Side-chain substitutions in a minibinder against Immunity protein 22

The target is Immunity protein 22 from Bacillales, or possibly one domain of it: MEKKGYVSMFIGDVSSFEELESYVMQSYTEDGDWVNSQFEKDFSIEYYDEDFLEVEFYNEPSNDLRVILKGFSYDEKIIPGFIGICGEYLDQEVNSVILLYNFAYDGTVKETNRFRFLGALPYM

The starting design is a minibinder of 64 residues: NEFVAYIERLIREAGIKDFIAAYLLKAGDYEYLKQRLARRADFIGDEEKRQGYRRILRIVEEAQ

Computed backbone of the complex, before any changes:
């Protein structure tokens, strides 16, 4: 799970940026109890550090990894890395990306109704 | 309100897309906002964005 120097990539299709934000938002109850995001629940992630989460929503969906990953932290390293395992173009267009840094997802859930895990790679 | 708008403008001008920071700012959670700005500056590899995070952090600290 947590693994320094790795990044895990998830792709998907949501209705709006607000929906993506709500999907990954972690919270606390009035009593101070931690509430996992729906993203964590879907992929059976016990915890991730939100300061290492980056997300993006595109009004115009794309299947081009160079377009999808441009502007993310360490994109000069992660773009070639993910092209190496997925090719330059995905098999479908997506409008949302979740990158979780310092985390190597190894769970058994690879896809939900909205998001699919593509892989975990070193970015350092 | 004017302070929130000012910091939102600084975030945009720095090229920072950070919805968690924006949420904390609007919610008035300034202790958590400062912690996030500092940790993002330590993590991020882009020097311009790092400097943007650090500048915004200093401004929030000074406004307390």
């Amino acid at each position: 799970m947590e693994k320094k120097g790795y990044v895990s990539m998830f792709i998907g299709d949501v209705s709006s940026f607000e929906e993506l934000e709500s999907y990954v938002m972690q919270s606390y109850t009035e009593d101070g109890d931690w509430v996992n995001s729906q993203f964590e629940k879907d992929f059976s992630i016990e915890y991730y550090d939100e300061d290492f989460l980056e997300v993006e929503f595109y009004n115009e969906p794309s299947n081009d990894l160079r377009v999808i990953l441009k502007g993310f932290s360490y994109d000069e390293k992660i773009i070639p890395g993910f092209i190496g395992i997925c090719g330059e173009y995905l098999d479908q267009e997506v409008n949302s990306v979740i990158l979780l840094y310092n985390f190597a997802y190894d769970g058994t859930v690879k896809e939900t109704n909205r998001f699919r895990f593509l892989g975990a790679l070193p970015y350092m | 309100n004017e302070f929130v708008a000012y910091i939102e403008r600084l975030i945009r001008e720095a090229g920072i897309k950070d919805f968690i920071a924006a949420y904390l700012l609007k919610a008035g959670d300034y202790e958590y906002l400062k912690q996030r700005l500092a940790r993002r500056a330590d993590f991020i590899g882009d020097e311009e964005k790092r400097q943007g995070y650090r500048r915004i952090l200093r401004i929030v600290e000074e406004a307390q």

All structures and effects on binding described here come from computation rather than experiment.

With arginine in place of Lys17, proline in place of Ile20 and arginine in place of Phe43 in the binder, predicted binding is greatly reduced. In the starting design, Lys17 forms a salt bridge with target Glu56, Ile20 rests against target Glu50, and Phe43 lies among target Phe52, Tyr74, Tyr101 and Tyr123. The variant cannot be placed reliably on the target. A charge among aromatic rings and a proline in a helix are both plausible liabilities, but their effects cannot be separated. The starting design is kept.

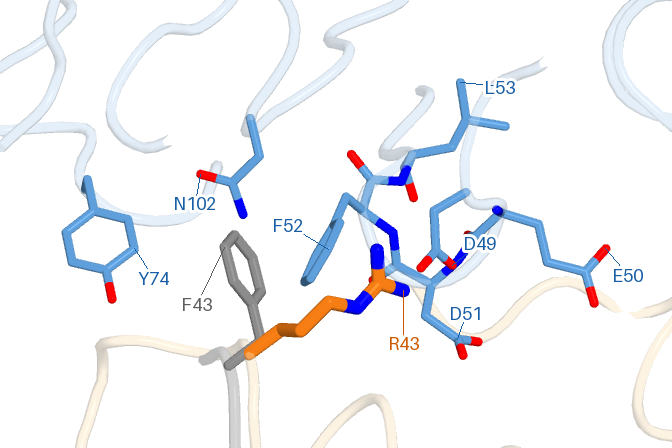
Arginine (orange) in place of binder Phe43 (gray), with the variant laid onto the earlier design's pose and target residues, including Asp51, Phe52 and Tyr74, in blue. Throughout, dashed lines are the polar contacts of just the one model drawn; the discussion ignores those that don't recur across predictions.

With glutamate in place of Arg9, alanine in place of Phe19 and methionine in place of Arg40, the binder is predicted to hold the target far less firmly, and the variant is dropped. Binder Arg9 has no stable partner on the target, but Phe19 covers target Phe17, Glu21, Val24, Met25 and Val55, and Arg40 pairs with target Glu54. No dependable complex emerges, perhaps because nonpolar bulk and a complementary charge are removed together.

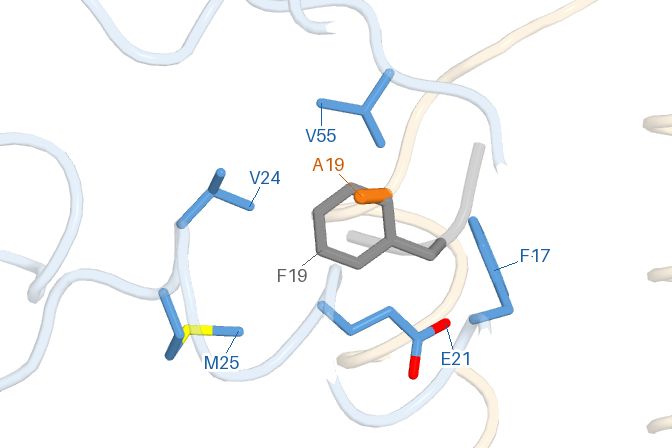
Alanine in place of binder Phe19, with target Phe17, Glu21, Val24, Met25 and Val55.

Against the starting design, a binder with isoleucine in place of Phe19, methionine in place of Phe43 and methionine in place of Ile44 is computed to be worse and is set aside. Binder Ile44 only grazes target Ser73 and Tyr74, so the loss of the two well-packed rings is the likelier cause, although the new contacts are too uncertain to confirm this.

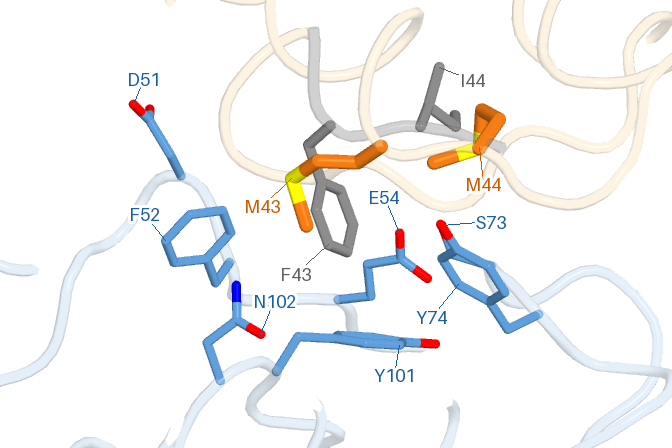
Methionine in place of both Phe43 and Ile44 of the binder, with target residues including Phe52, Ser73, Tyr74 and Tyr101.

With lysine in place of Ile20 and aspartate in place of Gly45, the binder is expected to bind far more avidly. Lys20 preserves the packing against target Glu50 and adds a salt bridge to it. Where Gly45 scarcely reached target Tyr74, Asp45 lies against target Ser73 and Tyr74 and hydrogen bonds to the latter's backbone. Either substitution could account for the gain, and both are carried forward in the best design so far.

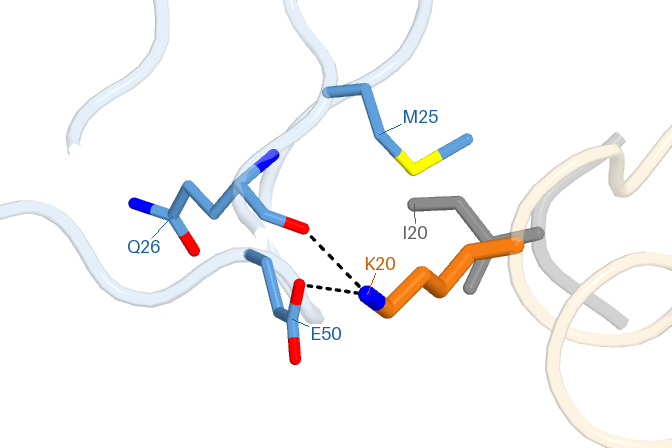
Lysine in place of binder Ile20, with target Met25, Gln26 and Glu50.

With leucine in place of binder Phe19, modelled binding is reduced, and phenylalanine stays. In the best design so far, the ring contacts target Glu21, Val24, Met25 and Val55, whereas leucine reaches only target Phe17 and Glu21. In this setting the smaller side chain appears to cover less of the largely nonpolar patch.

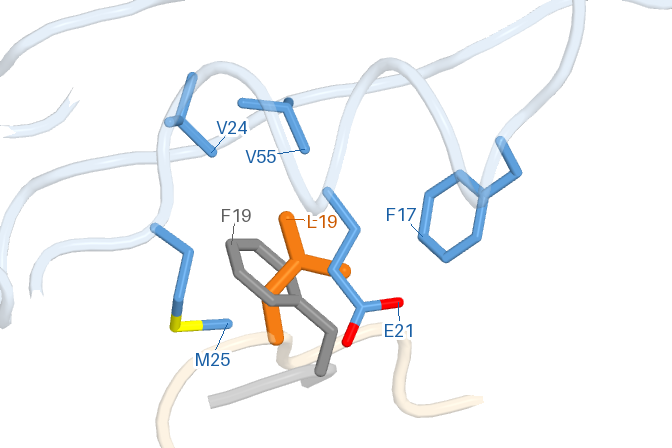
Leucine in place of binder Phe19, with target Phe17, Glu21, Val24, Met25 and Val55.

With arginine in place of Tyr23, the binder is predicted to hold the target about as firmly as before. Both side chains lean on target Met25, although binder Phe19 loses its own contact with that residue. The aliphatic stem of arginine may stand in for the ring, but with no clear advantage the substitution is not adopted.

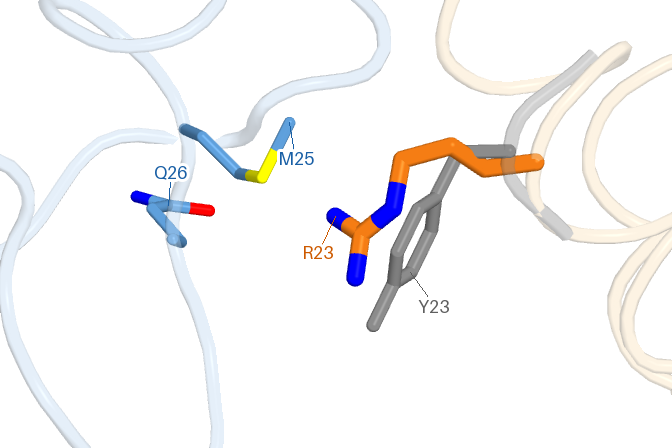
Arginine in place of binder Tyr23, with target Met25 and Gln26.

Relative to the best design so far, a binder with arginine in place of Lys17 and methionine in place of Asp45 is computed to be far worse. Arg17 retains the salt bridge to target Glu56 and also touches target Phe17. Met45 still meets target Tyr74 but loses the hydrogen bond to its backbone and the contact with target Ser73. The bond from the backbone of binder Phe43 to target Tyr74 also disappears. These losses point toward position 45 without isolating it, and neither substitution is kept.

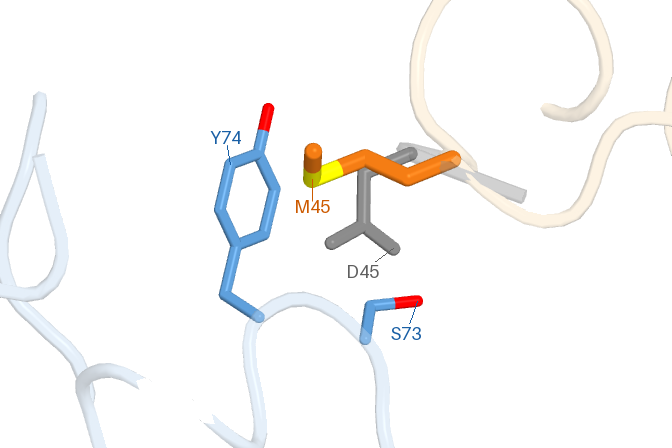
Methionine in place of binder Asp45, with target Ser73 and Tyr74.

With histidine in place of Arg40, the binder is expected to bind much less avidly, so arginine remains. Histidine hydrogen bonds to target Glu54 and the backbone of target Asp51, but the salt bridge to the former and the packing against the latter are gone. Binder Asp45 also loses touch with target Ser73, and new contacts from binder Lys17 to target Glu54, Val55 and Gly71 do not compensate. This acidic site seems to need a reach and charge that the shorter, mostly neutral histidine lacks.

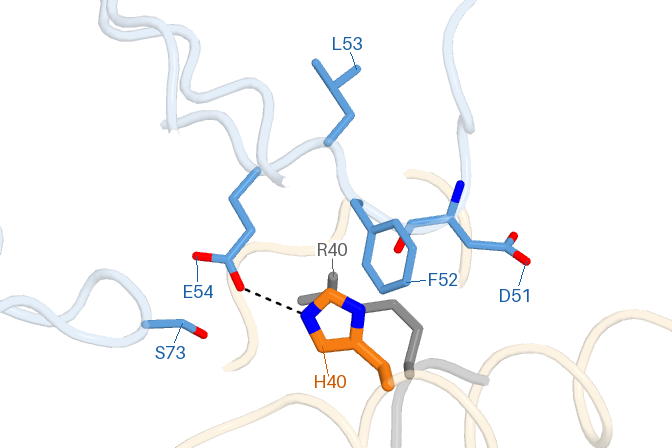
Histidine in place of binder Arg40, with target residues including Asp51 and Glu54.

With isoleucine in place of binder Lys17 and methionine in place of binder Phe43, predicted binding falls sharply, and the variant is discarded. Its position on the target is uncertain. Isoleucine cannot form the salt bridge to target Glu56, and methionine offers no ring to the aromatic cluster around target Tyr74, so either could contribute.

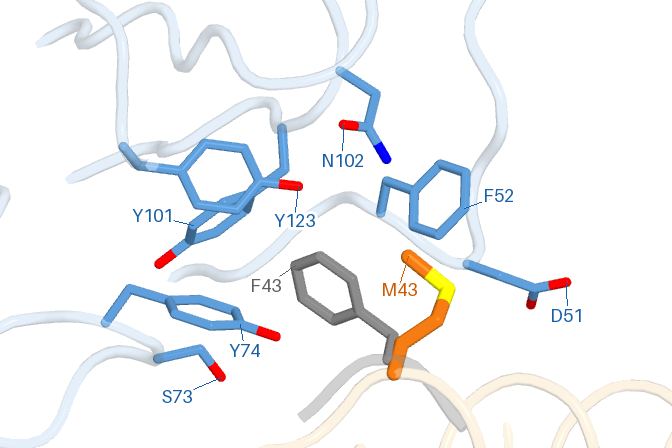
Methionine in place of binder Phe43, laid onto the earlier design's pose, with target residues including Phe52, Tyr74, Tyr101 and Tyr123.

With histidine in place of Lys17, isoleucine in place of Phe19 and leucine in place of Phe43, the binder is predicted to hold the target much less firmly, and none is retained. Again there is no trustworthy complex to inspect. The substitutions weaken the charge facing target Glu56 and reshape both main nonpolar contacts at once, so the loss cannot be assigned to one position.

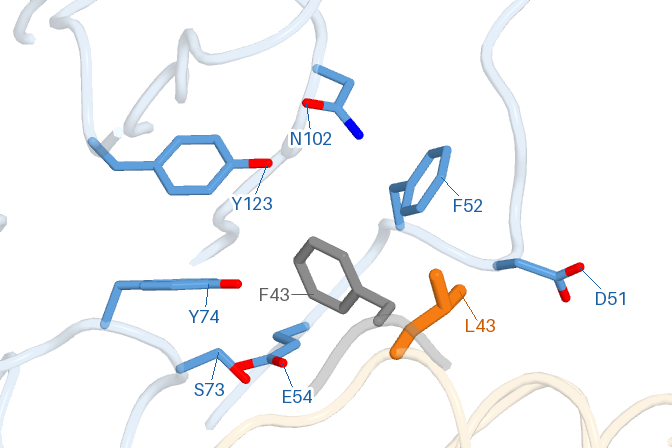
Leucine in place of binder Phe43, with target residues including Phe52, Tyr74 and Tyr123.

Compared with the best design so far, a binder with leucine in place of Phe19, histidine in place of Arg36 and valine in place of Ile44 is computed to be better, and all three are carried forward. Leu19 now reaches target Met25 and Val55 as well as Phe17 and Glu21. His36 hydrogen bonds to target Asp51, replacing arginine's salt bridge there and its bond to the backbone of target Glu50, while Val44 remains peripheral. Binder Lys17 gains a backbone-to-backbone hydrogen bond with target Val55 and packing against target Gly71 and Phe72, though binder Arg40 and Asp45 lose packing against target Asp51 and Ser73, respectively. Since leucine alone was unfavorable, its fit apparently depends on the accompanying substitutions.

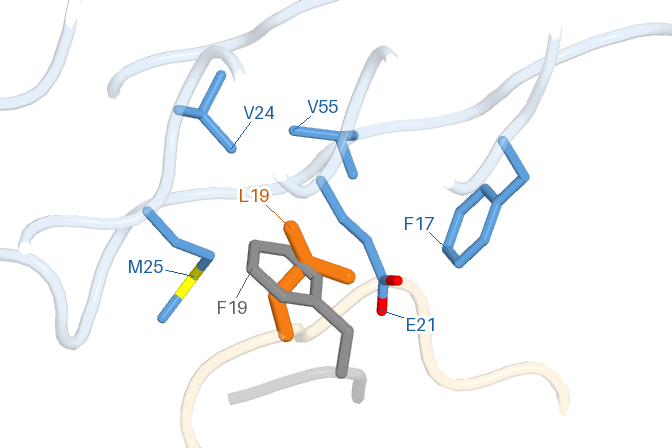
Leucine in place of binder Phe19, shown with target Phe17, Glu21, Val24, Met25 and Val55.

With lysine in place of His36 and histidine in place of Lys49, the binder is expected to bind far less avidly, and both are rejected. Lys36 forms a salt bridge with target Asp51 and bonds to the backbone of target Glu50, as arginine did, but His49 loses the hydrogen bond to the backbone of target Gly71. Binder Leu19 also parts from target Met25, and binder Lys20 loses a salt bridge it had by now formed with target Asp51. These losses may outweigh the restored charge.

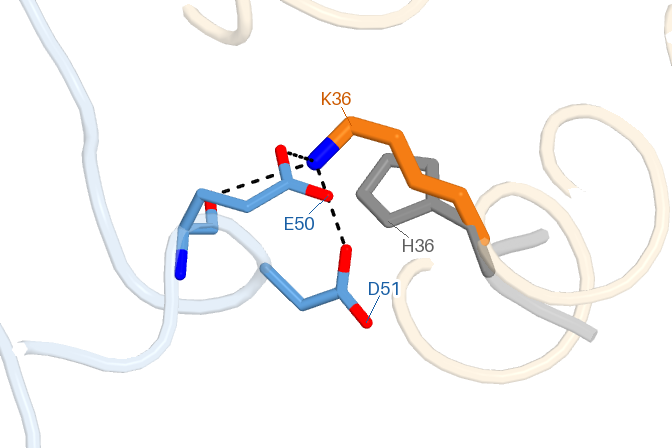
Lysine in place of binder His36, with target Glu50 and Asp51.

With alanine in place of binder Gly52, modelled binding is enhanced, and the variant becomes the best design so far. The contacts do not explain this: neither residue steadily touches the target, and the only new feature brings binder Asp45 near the like charge of target Asp75. Alanine favors helices more than glycine does, so it may stabilize the binder's fourth helix.

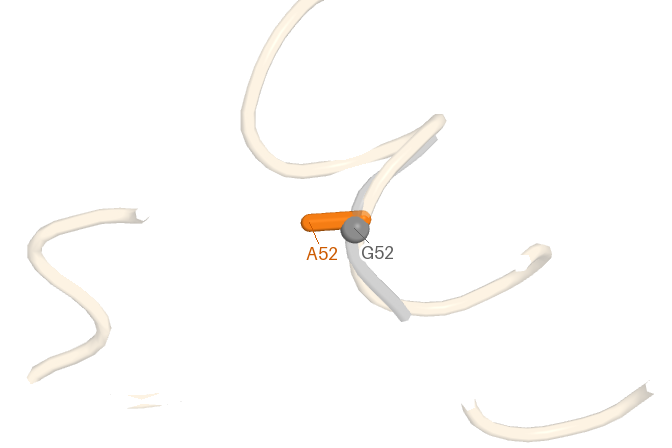
Alanine in place of binder Gly52, with no target residue near enough to be drawn.

With alanine in place of Val44 and arginine in place of Lys49, the binder is predicted to hold the target less firmly, and the pair is not kept. The contacts would suggest otherwise. Ala44 makes a backbone hydrogen bond to target Tyr74, Arg49 bonds to target Ser73 as well as the backbone of target Gly71, and packing increases elsewhere. Valine may support the binder's loop in a way that interface contacts do not reveal.

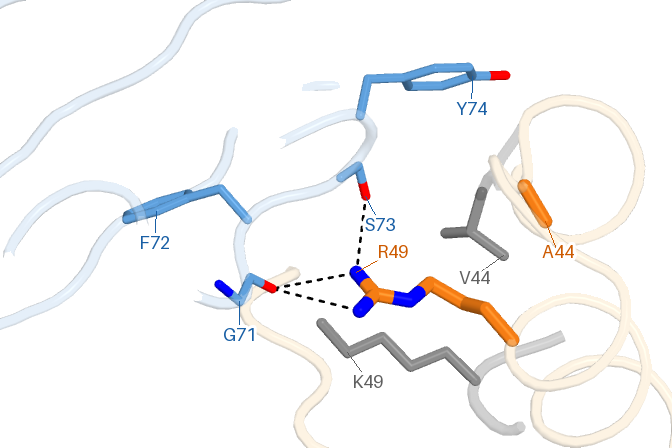
Arginine in place of binder Lys49 and alanine in place of binder Val44, with target Gly71, Phe72, Ser73 and Tyr74.

Set against the best design so far, a binder with isoleucine in place of Arg39 and lysine in place of Glu61 is computed to be roughly equivalent and is not adopted. Ile39 gives up the salt bridges to target Asp49 and Asp51 but still lies against target Asp51 and Phe52. Binder position 61 makes no lasting target contact in either form. Packing may therefore matter more than charge at position 39.

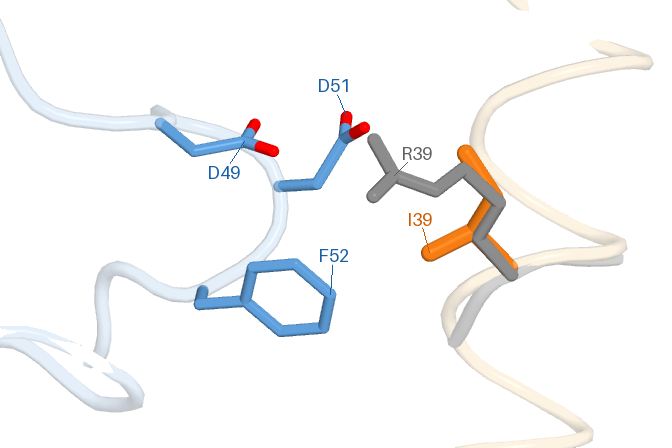
Isoleucine in place of binder Arg39, with target Asp49, Asp51 and Phe52.

With lysine in place of Leu19, the binder is expected to bind much less avidly, so leucine stays. Lysine keeps contact with target Phe17 and Val55 but loses target Glu21 and Met25. Placing a charge on this mostly nonpolar patch probably costs more than is recovered by a renewed salt bridge between binder Lys20 and target Glu50.

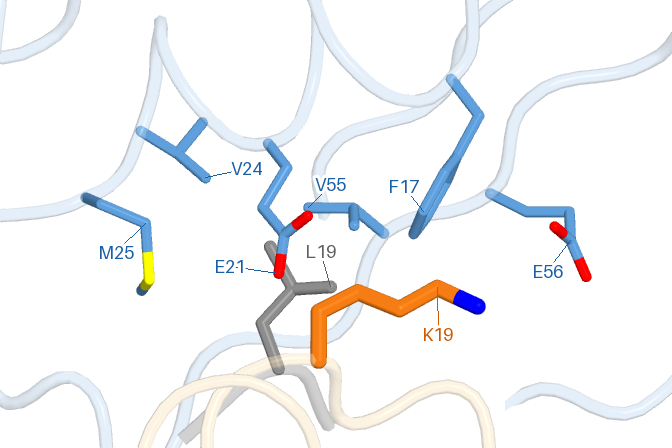
Lysine in place of binder Leu19, with target residues including Phe17, Glu21, Met25 and Val55.

With methionine in place of binder Arg39 and arginine in place of binder Lys49, predicted binding is about maintained, and the best design so far is unchanged. Met39, like isoleucine, preserves the packing against target Asp51 and Phe52 without salt bridges, and Arg49 keeps the hydrogen bond to the backbone of target Gly71. This tolerance hints that the earlier loss with Arg49 owed more to Ala44, although neither was tested alone.

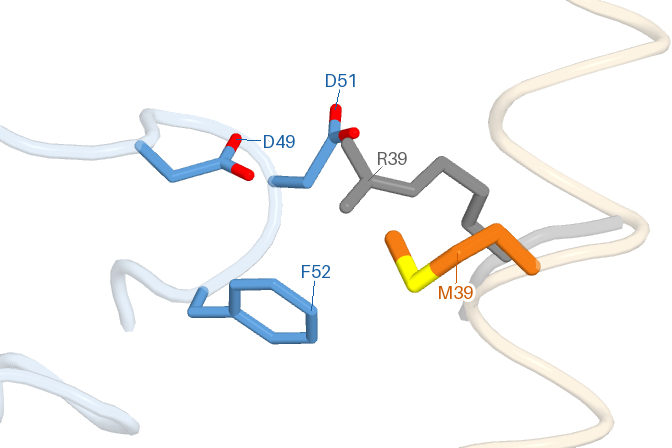
Methionine in place of binder Arg39, with target Asp49, Asp51 and Phe52.

The best design overall carries Leu19, Lys20, His36, Val44, Asp45 and Ala52. Its interface is modelled with confidence, and it is predicted to bind far better than the starting design.

Its sequence is: NEFVAYIERLIREAGIKDLKAAYLLKAGDYEYLKQHLARRADFVDDEEKRQAYRRILRIVEEAQ

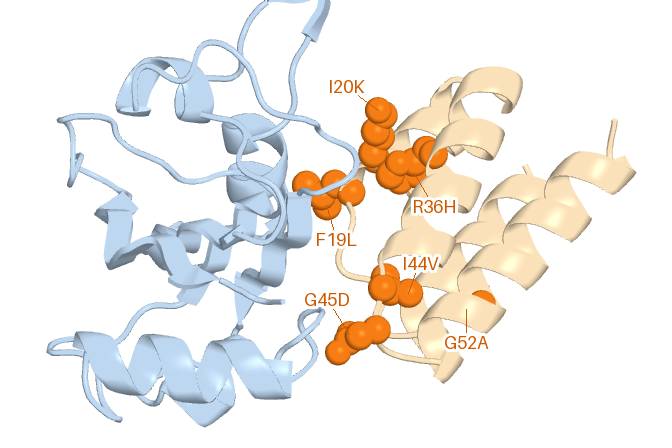
The whole final complex, with the target in pale blue, the binder in pale orange and the side chains that differ from the start as orange spheres.

The predictions favor a binder that combines two nonpolar anchors with positive charges facing the target's acidic residues. Binder position 19 suits phenylalanine or, alongside His36 and Val44, leucine, against target Met25 and Val55. Binder Phe43 occupies the cluster of target Phe52, Tyr74, Tyr101 and Tyr123, and every variant replacing it fares worse, though always with other substitutions present. Among the binder's charges, Arg40 opposite target Glu54 has the clearest support, with less direct evidence for Lys20 near target Glu50 and Asp51 and for Lys17 near target Glu56.

The favored designs also hydrogen bond to the target's backbone, at Tyr74 through binder Asp45 and at Gly71 through a long basic side chain at binder position 49, and they have alanine rather than glycine at binder position 52. Binder positions 23 and 39 appear tolerant of side chains that preserve their packing. The predictions argue against lysine at binder position 19 and histidine at position 40 and, more tentatively, against removing the ring at position 43, shrinking position 44 to alanine or giving up the hydrogen bonds at positions 45 and 49.